# Fitting a nanobody to an acyl carrier protein

The surface this nanobody covers is a mostly helical face of an acyl carrier protein from Actinomycetes, where leucine, valine and methionine side chains lie among acidic ones. Every structure and binding outcome described here comes from computation, not measurement.

Target sequence: MSPSEILTHLTAILVRVAEVDSAAVTADKSFVEDLDVDSLVLVEAVVVAEDEFGVRISDDDMEHISTVGELVGHIERASSSAAGETGPAEAAGVGAGSAGQA

Starting nanobody: DVQLVESGGGLVQAGGSLRVSCAASGRTRGTAAYGWFRQAPGKEREFVAAIIRIGRTTYYADSVKGRFTISRDSAKNTVYLQMNSLKPEDTAVYYCAALEARAGARYNDVDDYDYWGQGTQVTVSS

Structure prediction before any mutation:
């Protein structure tokens, strides 16, 4: 999944969970300082994102999340670690590591 | 479900320091905050400190600001309360608690915390 596709999906989660304005969500925005997301609600949004993207974000990475782009990057890296590590999988068209089994 | 186990309580002289620990286990992915509360004999359980899981935001009761520090070691999934400049009035059973992420929850409200440890006794002698 590309960073652009992740951002689009994450924006929908943020609108649903944290009631942010979708037009305000860009990679450089801080959740708390720019988007005015409550710190407790942000935890909920990240948990929802892990579930919907089929990834796991480490606790250490959780502590470093402050901007939208940081979270997108963590999702992309976690998706690569969980799904892409099966490099012998078919080169094209196969969604190795698709969510649902954990 | 989240399990919380406190340790590190004991007897300490006034003016001294003590660190209590809270080991968290179980389904901790949904936890938004960890809190320390305390209950002295004959008093209600009261808020001491909280740490938000994302961004390392911390909060303190006015009575402990500048003396107590809450922290978290994410690798060990353990929450600490470093207590300095202890006073006899800090004598209490100290409880660790976990607050599940949800809208409207308040980090300083005992009724909003979902999971609790057994408590650890801290006694400050004069």
């Amino acid at each position: 999944m590309s960073p652009s596709e992740i951002l689009t999906h994450l924006t929908a989660i943020l609108v649903r969970v944290a009631e942010v304005d979708s037009a305000a969500v860009t990679a450089d925005k801080s959740f708390v300082e720019d988007l005015d997301v409550d710190s407790l609600v942000l935890v909920e949004a990240v948990v929802v994102a892990e579930d919907e993207f089929g990834v796991r974000i480490s606790d250490d990475d959780m502590e470093h999340i402050s901007t939208v782009g940081e979270l997108v990057g963590h999702i992309e890296r976690a998706s690569s670690s969980a799904a892409g590590e099966t490099g012998p999988a078919e080169a094209a068209g196969v969604g190795a590591g698709s969510a649902g089994q954990a | 479900d989240v399990q919380l186990v406190e340790s590190g309580g004991g007897l300490v002289q006034a003016g001294g320091s003590l660190r209590v620990s809270c080991a968290a286990s179980g389904r901790t992915r949904g936890t938004a905050a960890y809190g320390w509360f305390r209950q002295a004999p004959g008093k209600e359980r009261e808020f001491v400190a909280a740490i938000i899981r994302i961004g390392r935001t911390t909060y303190y009761a006015d009575s402990v600001k500048g003396r107590f520090t809450i922290s978290r070691d994410s690798a060990k999934n353990t929450v600490y309360l470093q207590m300095n400049s202890l006073k006899p009035e800090d004598t209490a059973v100290y409880y660790c608690a976990a607050l599940e992420a949800r809208a409207g929850a308040r980090y300083n409200d005992v009724d909003d915390y979902d999971y609790w440890g057994q408590g650890t006794q801290v006694t400050v002698s004069s």

Residues are numbered sequentially along each chain, not by an antibody scheme. At the start, the binder's CDR2 loop covers target S39, L40, L42, V43, V46 and M62 and forms salt bridges with D59 and E63. CDR1 reaches target L40, V43, E50 and R56, while CDR3 meets V43 and E44. Each variant is made from, and compared with, the best design so far, called the current lead. All substitutions are in the binder.

## The surface around target V43

Problem: Binder T31, in CDR1, only grazes target V43. Gain, loss or no change from T31G?

Solution: No change is predicted, so the starting design stays. Glycine also just grazes V43, suggesting that the threonine side chain contributes little. New contacts elsewhere, with target S39, L40 and E63, bring no net benefit.

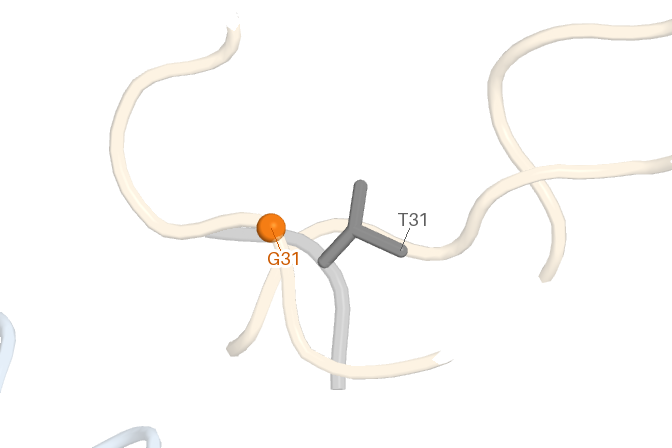
T31G, with no target residue near enough to draw; close-ups show the old side chain in gray, the new one in orange and target residues in blue. Dashes in these pictures mark polar contacts in a single prediction; the discussion ignores those that don't recur across predictions.

Problem: Binder A101, in CDR3, rests against target V43 and E44. If the A101I variant were built, would it beat the current lead?

Solution: Most likely, yes; predicted binding improves, and A101I is carried forward. Isoleucine keeps both contacts and reaches target V47, probably burying more nonpolar surface. CDR2 also gains contacts with target S39 and I65.

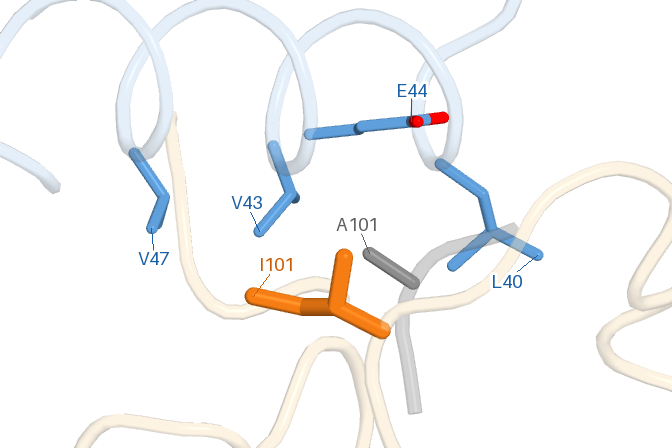
A101I beside target L40, V43, E44 and V47.

Problem: Binder I54, in CDR2, sits among target L42, V43, V46, M62 and I65. In which direction does I54V push binding?

Solution: Upward, by prediction, and V54 joins the current lead. Valine touches the same residues, so the contacts do not explain the gain. The smaller side chain may fit this hydrophobic pocket with less strain.

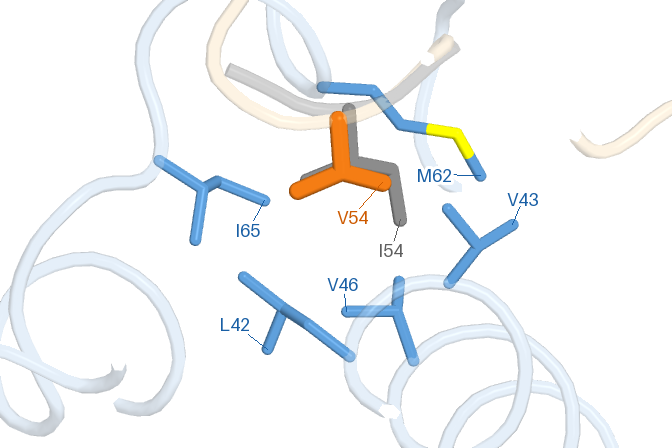
I54V among target L42, V43, V46, M62 and I65.

## CDR2 against target S39 and D59

Problem: Binder T57 lies against target S39. Is T57S worth making?

Solution: Not for binding; no change is expected, and threonine stays. Serine lacks the methyl group and only brushes S39, which suggests that threonine's contact is worth little.

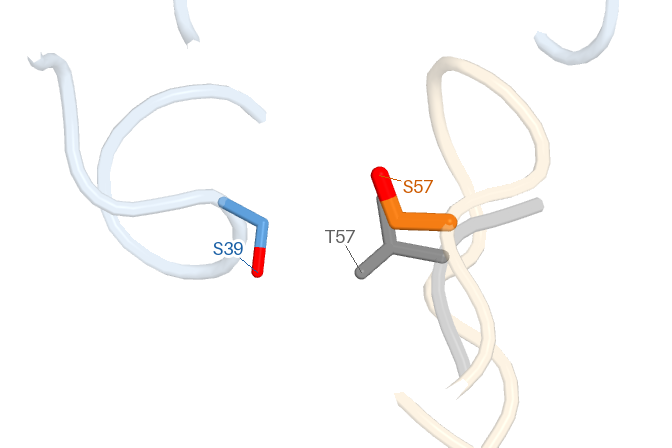
T57S next to target S39.

Problem: Binder R53 forms a salt bridge with target D59. Is the R53Q variant better, worse or a tie?

Solution: Worse in the prediction, so it is set aside. Glutamine makes only glancing contact with target D59, M62 and E63, and binder framework residue R72 also loses its salt bridge to D59. The likely cost is giving up charge pairing with little in return.

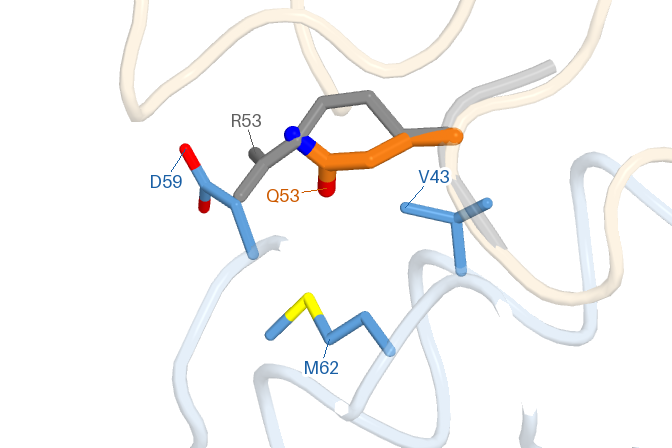
R53Q with target V43, D59 and M62.

Problem: Binder Y59 makes a hydrogen bond to target S39. Gain, loss or no change from Y59F?

Solution: No change is computed, and tyrosine stays. Phenylalanine keeps the ring but lacks the hydroxyl and hardly reaches S39, so the hydrogen bond appears dispensable.

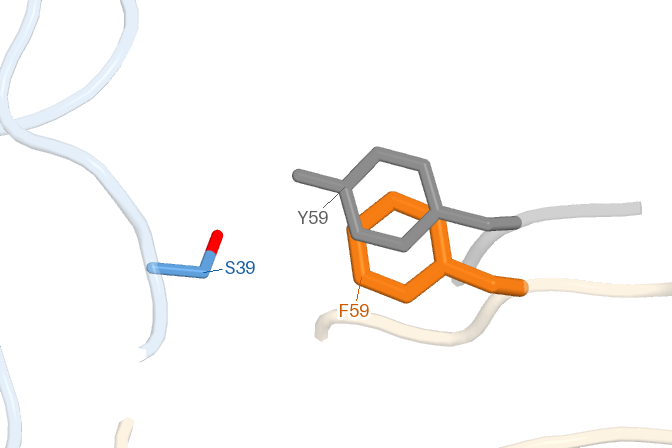
Y59F next to target S39.

Problem: Y59R replaces the same tyrosine, hydrogen-bonded to target S39, with a flexible, positively charged side chain. Would this variant beat the current lead?

Solution: Probably not; it is predicted to fall short and is dropped. Arginine only brushes S39, but so does phenylalanine, which costs nothing. Loss of the aromatic ring may be the difference.

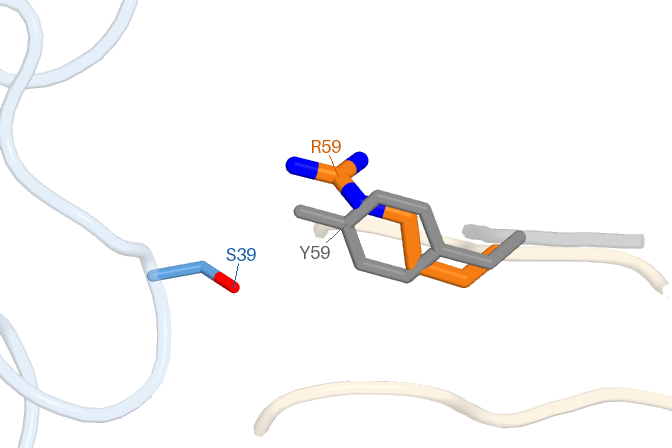
Y59R next to target S39.

## The loops along the target helix bearing S39 and V43

Problem: Binder T31 has only a marginal contact with target V43. In which direction does T31D push binding?

Solution: Steeply downward, by prediction, so T31 stays. The variant cannot be placed reliably on the target, leaving no contacts to interpret. Since glycine is tolerated here, a plausible cause is the added negative charge near an acidic surface that includes target D59.

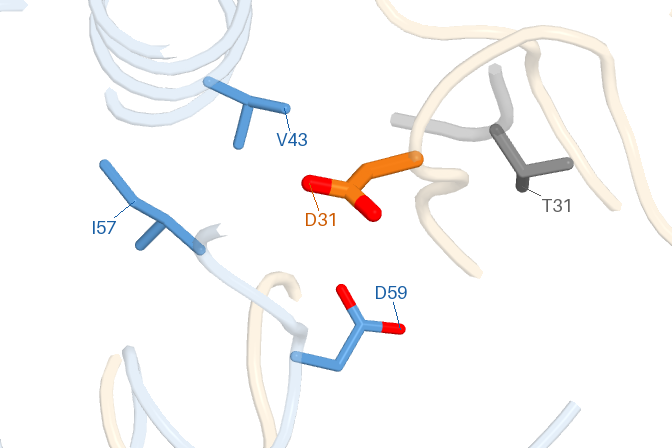
T31D with target V43, I57 and D59.

Problem: Binder I52, in CDR2, presses against target S39 and L40. Is I52G worth making?

Solution: Probably not; binding is predicted to fall sharply, and I52 is retained. No trustworthy bound arrangement emerges. Glycine presumably removes the nonpolar cover over target L40 and may also loosen the loop.

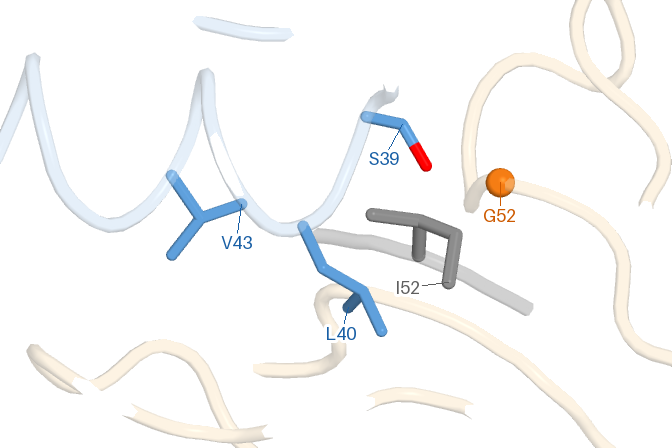
I52G with target S39, L40 and V43.

Problem: Binder R53 pairs with target D59, while binder I101 touches target V43, E44 and V47. Is a variant combining R53I and I101V better, worse or a tie?

Solution: Better in the prediction, and both substitutions enter the current lead. I53 trades the salt bridge for packing against target V43, while V101 lets go of V43 and keeps E44 and V47. Nonpolar contact may compensate at position 53 in a way glutamine cannot, but neither substitution is tested alone, so neither can take the credit.

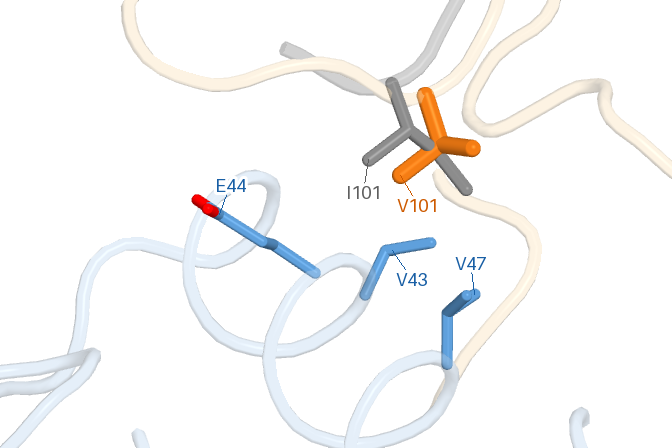
The I101V substitution beside target V43, E44 and V47.

Problem: Binder T57 still rests on target S39. Gain, loss or no change from T57I?

Solution: A predicted gain, and T57I is carried forward. Isoleucine rests on the same serine, so no new partner accounts for it. With serine and threonine about equal here, the benefit may come from a larger, fully nonpolar side chain.

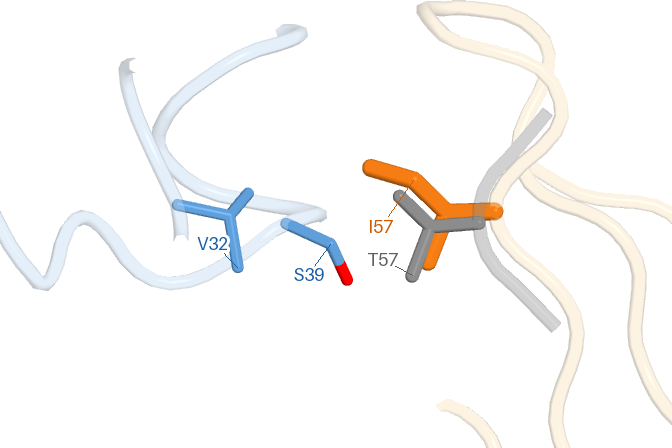
T57I with target V32 and S39.

Problem: In the current lead, binder A32 in CDR1 contacts target V43, and binder V101 contacts target E44. Would a variant with A32L and V101D bind better?

Solution: Probably not; it is predicted to fall far short, and neither substitution is kept. L32 still meets V43, but D101 has no stable contact with the target. Repulsion from target E44 is plausible, though crowding by the leucine could also contribute.

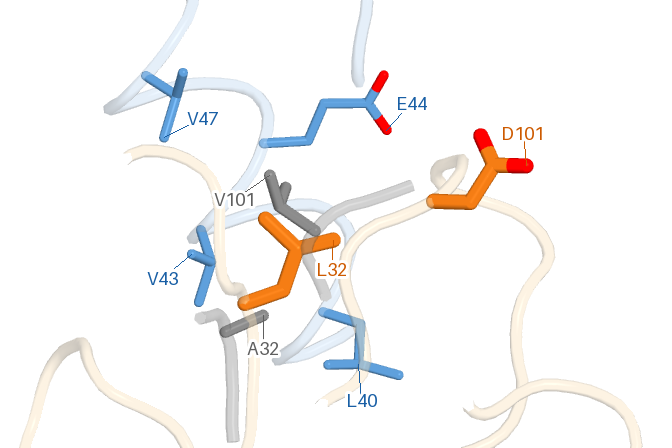
A32L and V101D with target L40, V43, E44 and V47.

## From target E63 across the nonpolar patch

Problem: Binder R56, in CDR2, lies against target E63 and hydrogen-bonds to H64. In which direction does R56G push binding?

Solution: Nowhere; predicted binding stays put, and the arginine remains. Glycine loses those side-chain contacts but forms a backbone-to-backbone hydrogen bond with E63. Either that bond compensates or the arginine adds little.

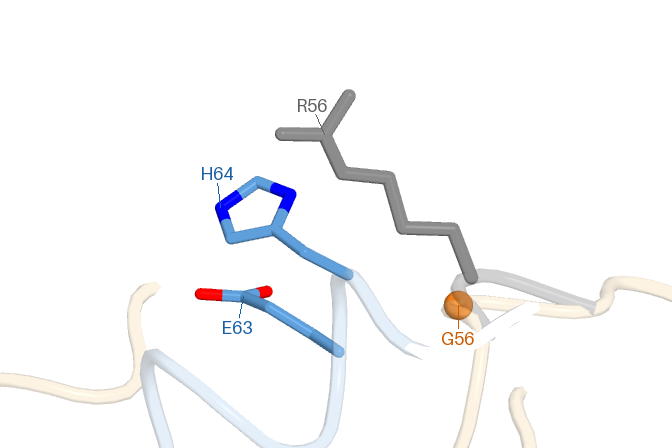
R56G beside target E63 and H64.

Problem: The backbone of binder G55, in CDR2, hydrogen-bonds to the backbone of target M62. Is G55F worth making?

Solution: Probably not; a large loss of binding is predicted, so glycine stays. Phenylalanine reaches target F31, L42, I65 and S66, but the backbone bond disappears. Binder V54 also loses target I65, and binder R72 loses a salt bridge with target E63. The ring seems to win its contacts by displacing a well-seated loop.

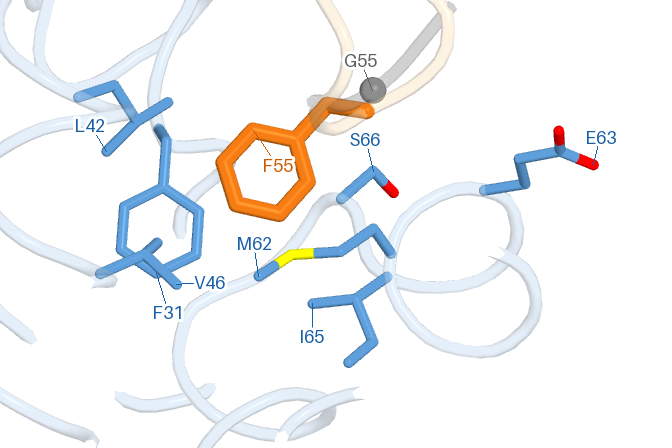
G55F with target F31, L42, V46, M62, E63, I65 and S66.

Problem: Binder A33, in CDR1, only skims target L40. Is the A33M variant better, worse or a tie?

Solution: Much worse in the prediction, and it is discarded. Methionine makes fuller contact with L40, so the contacts do not explain the loss. Its bulk might disturb the arrangement of the binder's own loops.

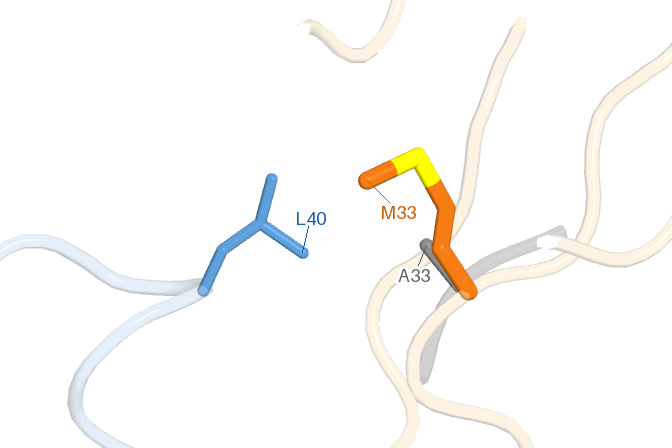
A33M next to target L40.

Problem: Binder V54 nestles among target L42, V43, V46, M62 and I65. Gain, loss or no change from V54F?

Solution: A large predicted loss, so valine stays. Phenylalanine picks up target F31 but gives up V43, while binder S74 gains a hydrogen bond to target D60. Valine outperforms both isoleucine and phenylalanine, which points to a pocket with limited room.

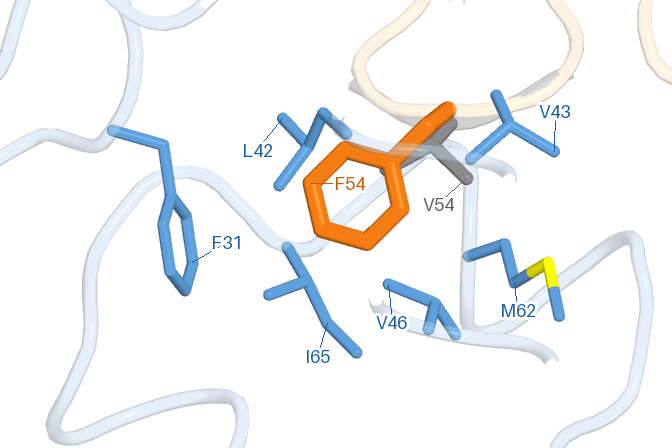
V54F among target F31, L42, V43, V46, M62 and I65.

## The polar neighbors, target E44 and S39

Problem: Binder V101 lies against the acidic target residue E44. If the V101K variant were built, would it beat the current lead?

Solution: Probably not; it is expected to fall far short and is not kept. Lysine lies along target V43 and V47 and forms no salt bridge with E44. It probably pays for bringing an unpaired charge close to nonpolar surface.

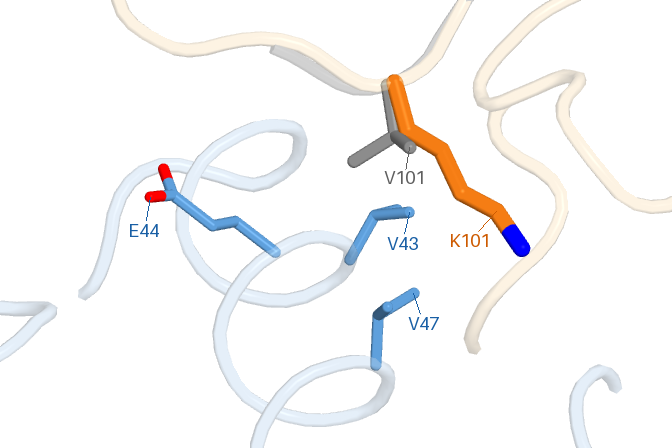
V101K with target V43, E44 and V47.

Problem: Binder Y59 now both leans on target S39 and hydrogen-bonds to it. In which direction does Y59L push binding?

Solution: Downward, by prediction, so tyrosine stays. Leucine scarcely meets S39. Of the replacements here, only phenylalanine holds level, suggesting that a flat aromatic ring matters and that hydrophobicity alone is insufficient.

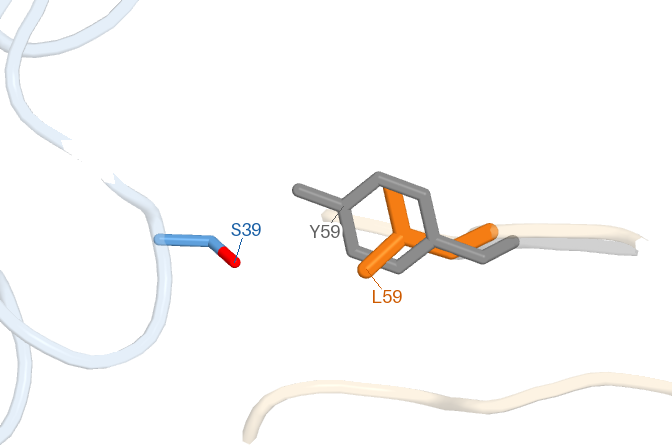
Y59L next to target S39.

Problem: V101Y puts a large aromatic side chain where the binder's valine touches target E44. Is it worth making?

Solution: Probably not; binding is predicted to fall, and valine stays. Tyrosine contacts target L40 and E44 and hydrogen-bonds to E44, so the contacts alone do not explain the decline. The site may suit a branched aliphatic side chain better than a bulky ring with a polar tip.

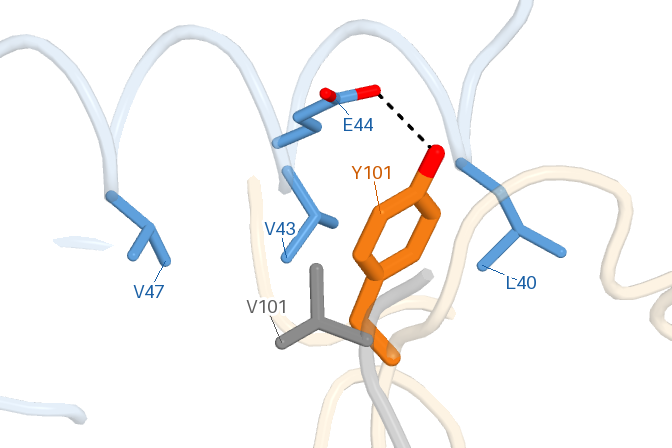
V101Y with target L40, V43, E44 and V47.

## The whole interface

The best design overall carries R53I, I54V, T57I and A101V. It is predicted to bind far better than the starting nanobody, and its interface is modelled with confidence.

Final nanobody: DVQLVESGGGLVQAGGSLRVSCAASGRTRGTAAYGWFRQAPGKEREFVAAIIIVGRITYYADSVKGRFTISRDSAKNTVYLQMNSLKPEDTAVYYCAALEVRAGARYNDVDDYDYWGQGTQVTVSS

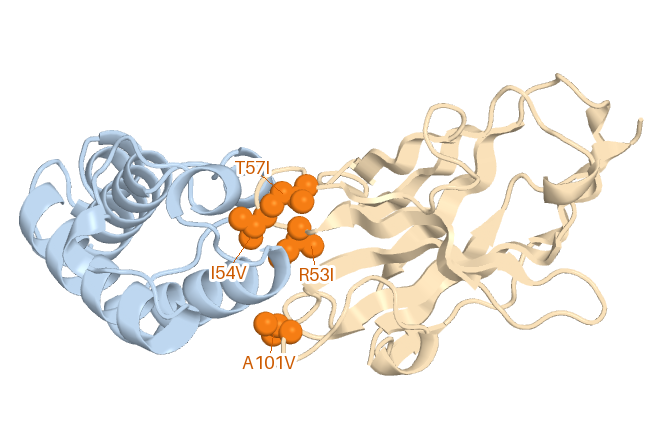
The final complex, with the target in pale blue, the binder in pale orange and the side chains that differ from the start as orange spheres.

The predictions favor a binder that covers this target's nonpolar patch with closely fitting aliphatic side chains, mainly from CDR2. Binder V54 fills the pocket of target L42, V43, V46, M62 and I65, and binder G55 lets the backbone bond to target M62. Isoleucines at binder positions 52, 53 and 57 cover target S39, L40 and V43, although I53 is tested only together with V101. Binder position 59 favors an aromatic ring, and position 101 a branched nonpolar residue such as valine or isoleucine.

Around this core, binder R29 forms salt bridges with target E50 and D59, and binder R72 with target D59 and E63, though neither arginine is tested by substitution. Binder positions 31 and 56 tolerate glycine.

The predictions argue against bulky residues at binder positions 33, 54 and 55, against removing the side chain at 52, and against aspartate at 31. At 101 they disfavor lysine, tyrosine and possibly aspartate. On this surface, extra contacts are not expected to help when the side chain that makes them fits poorly.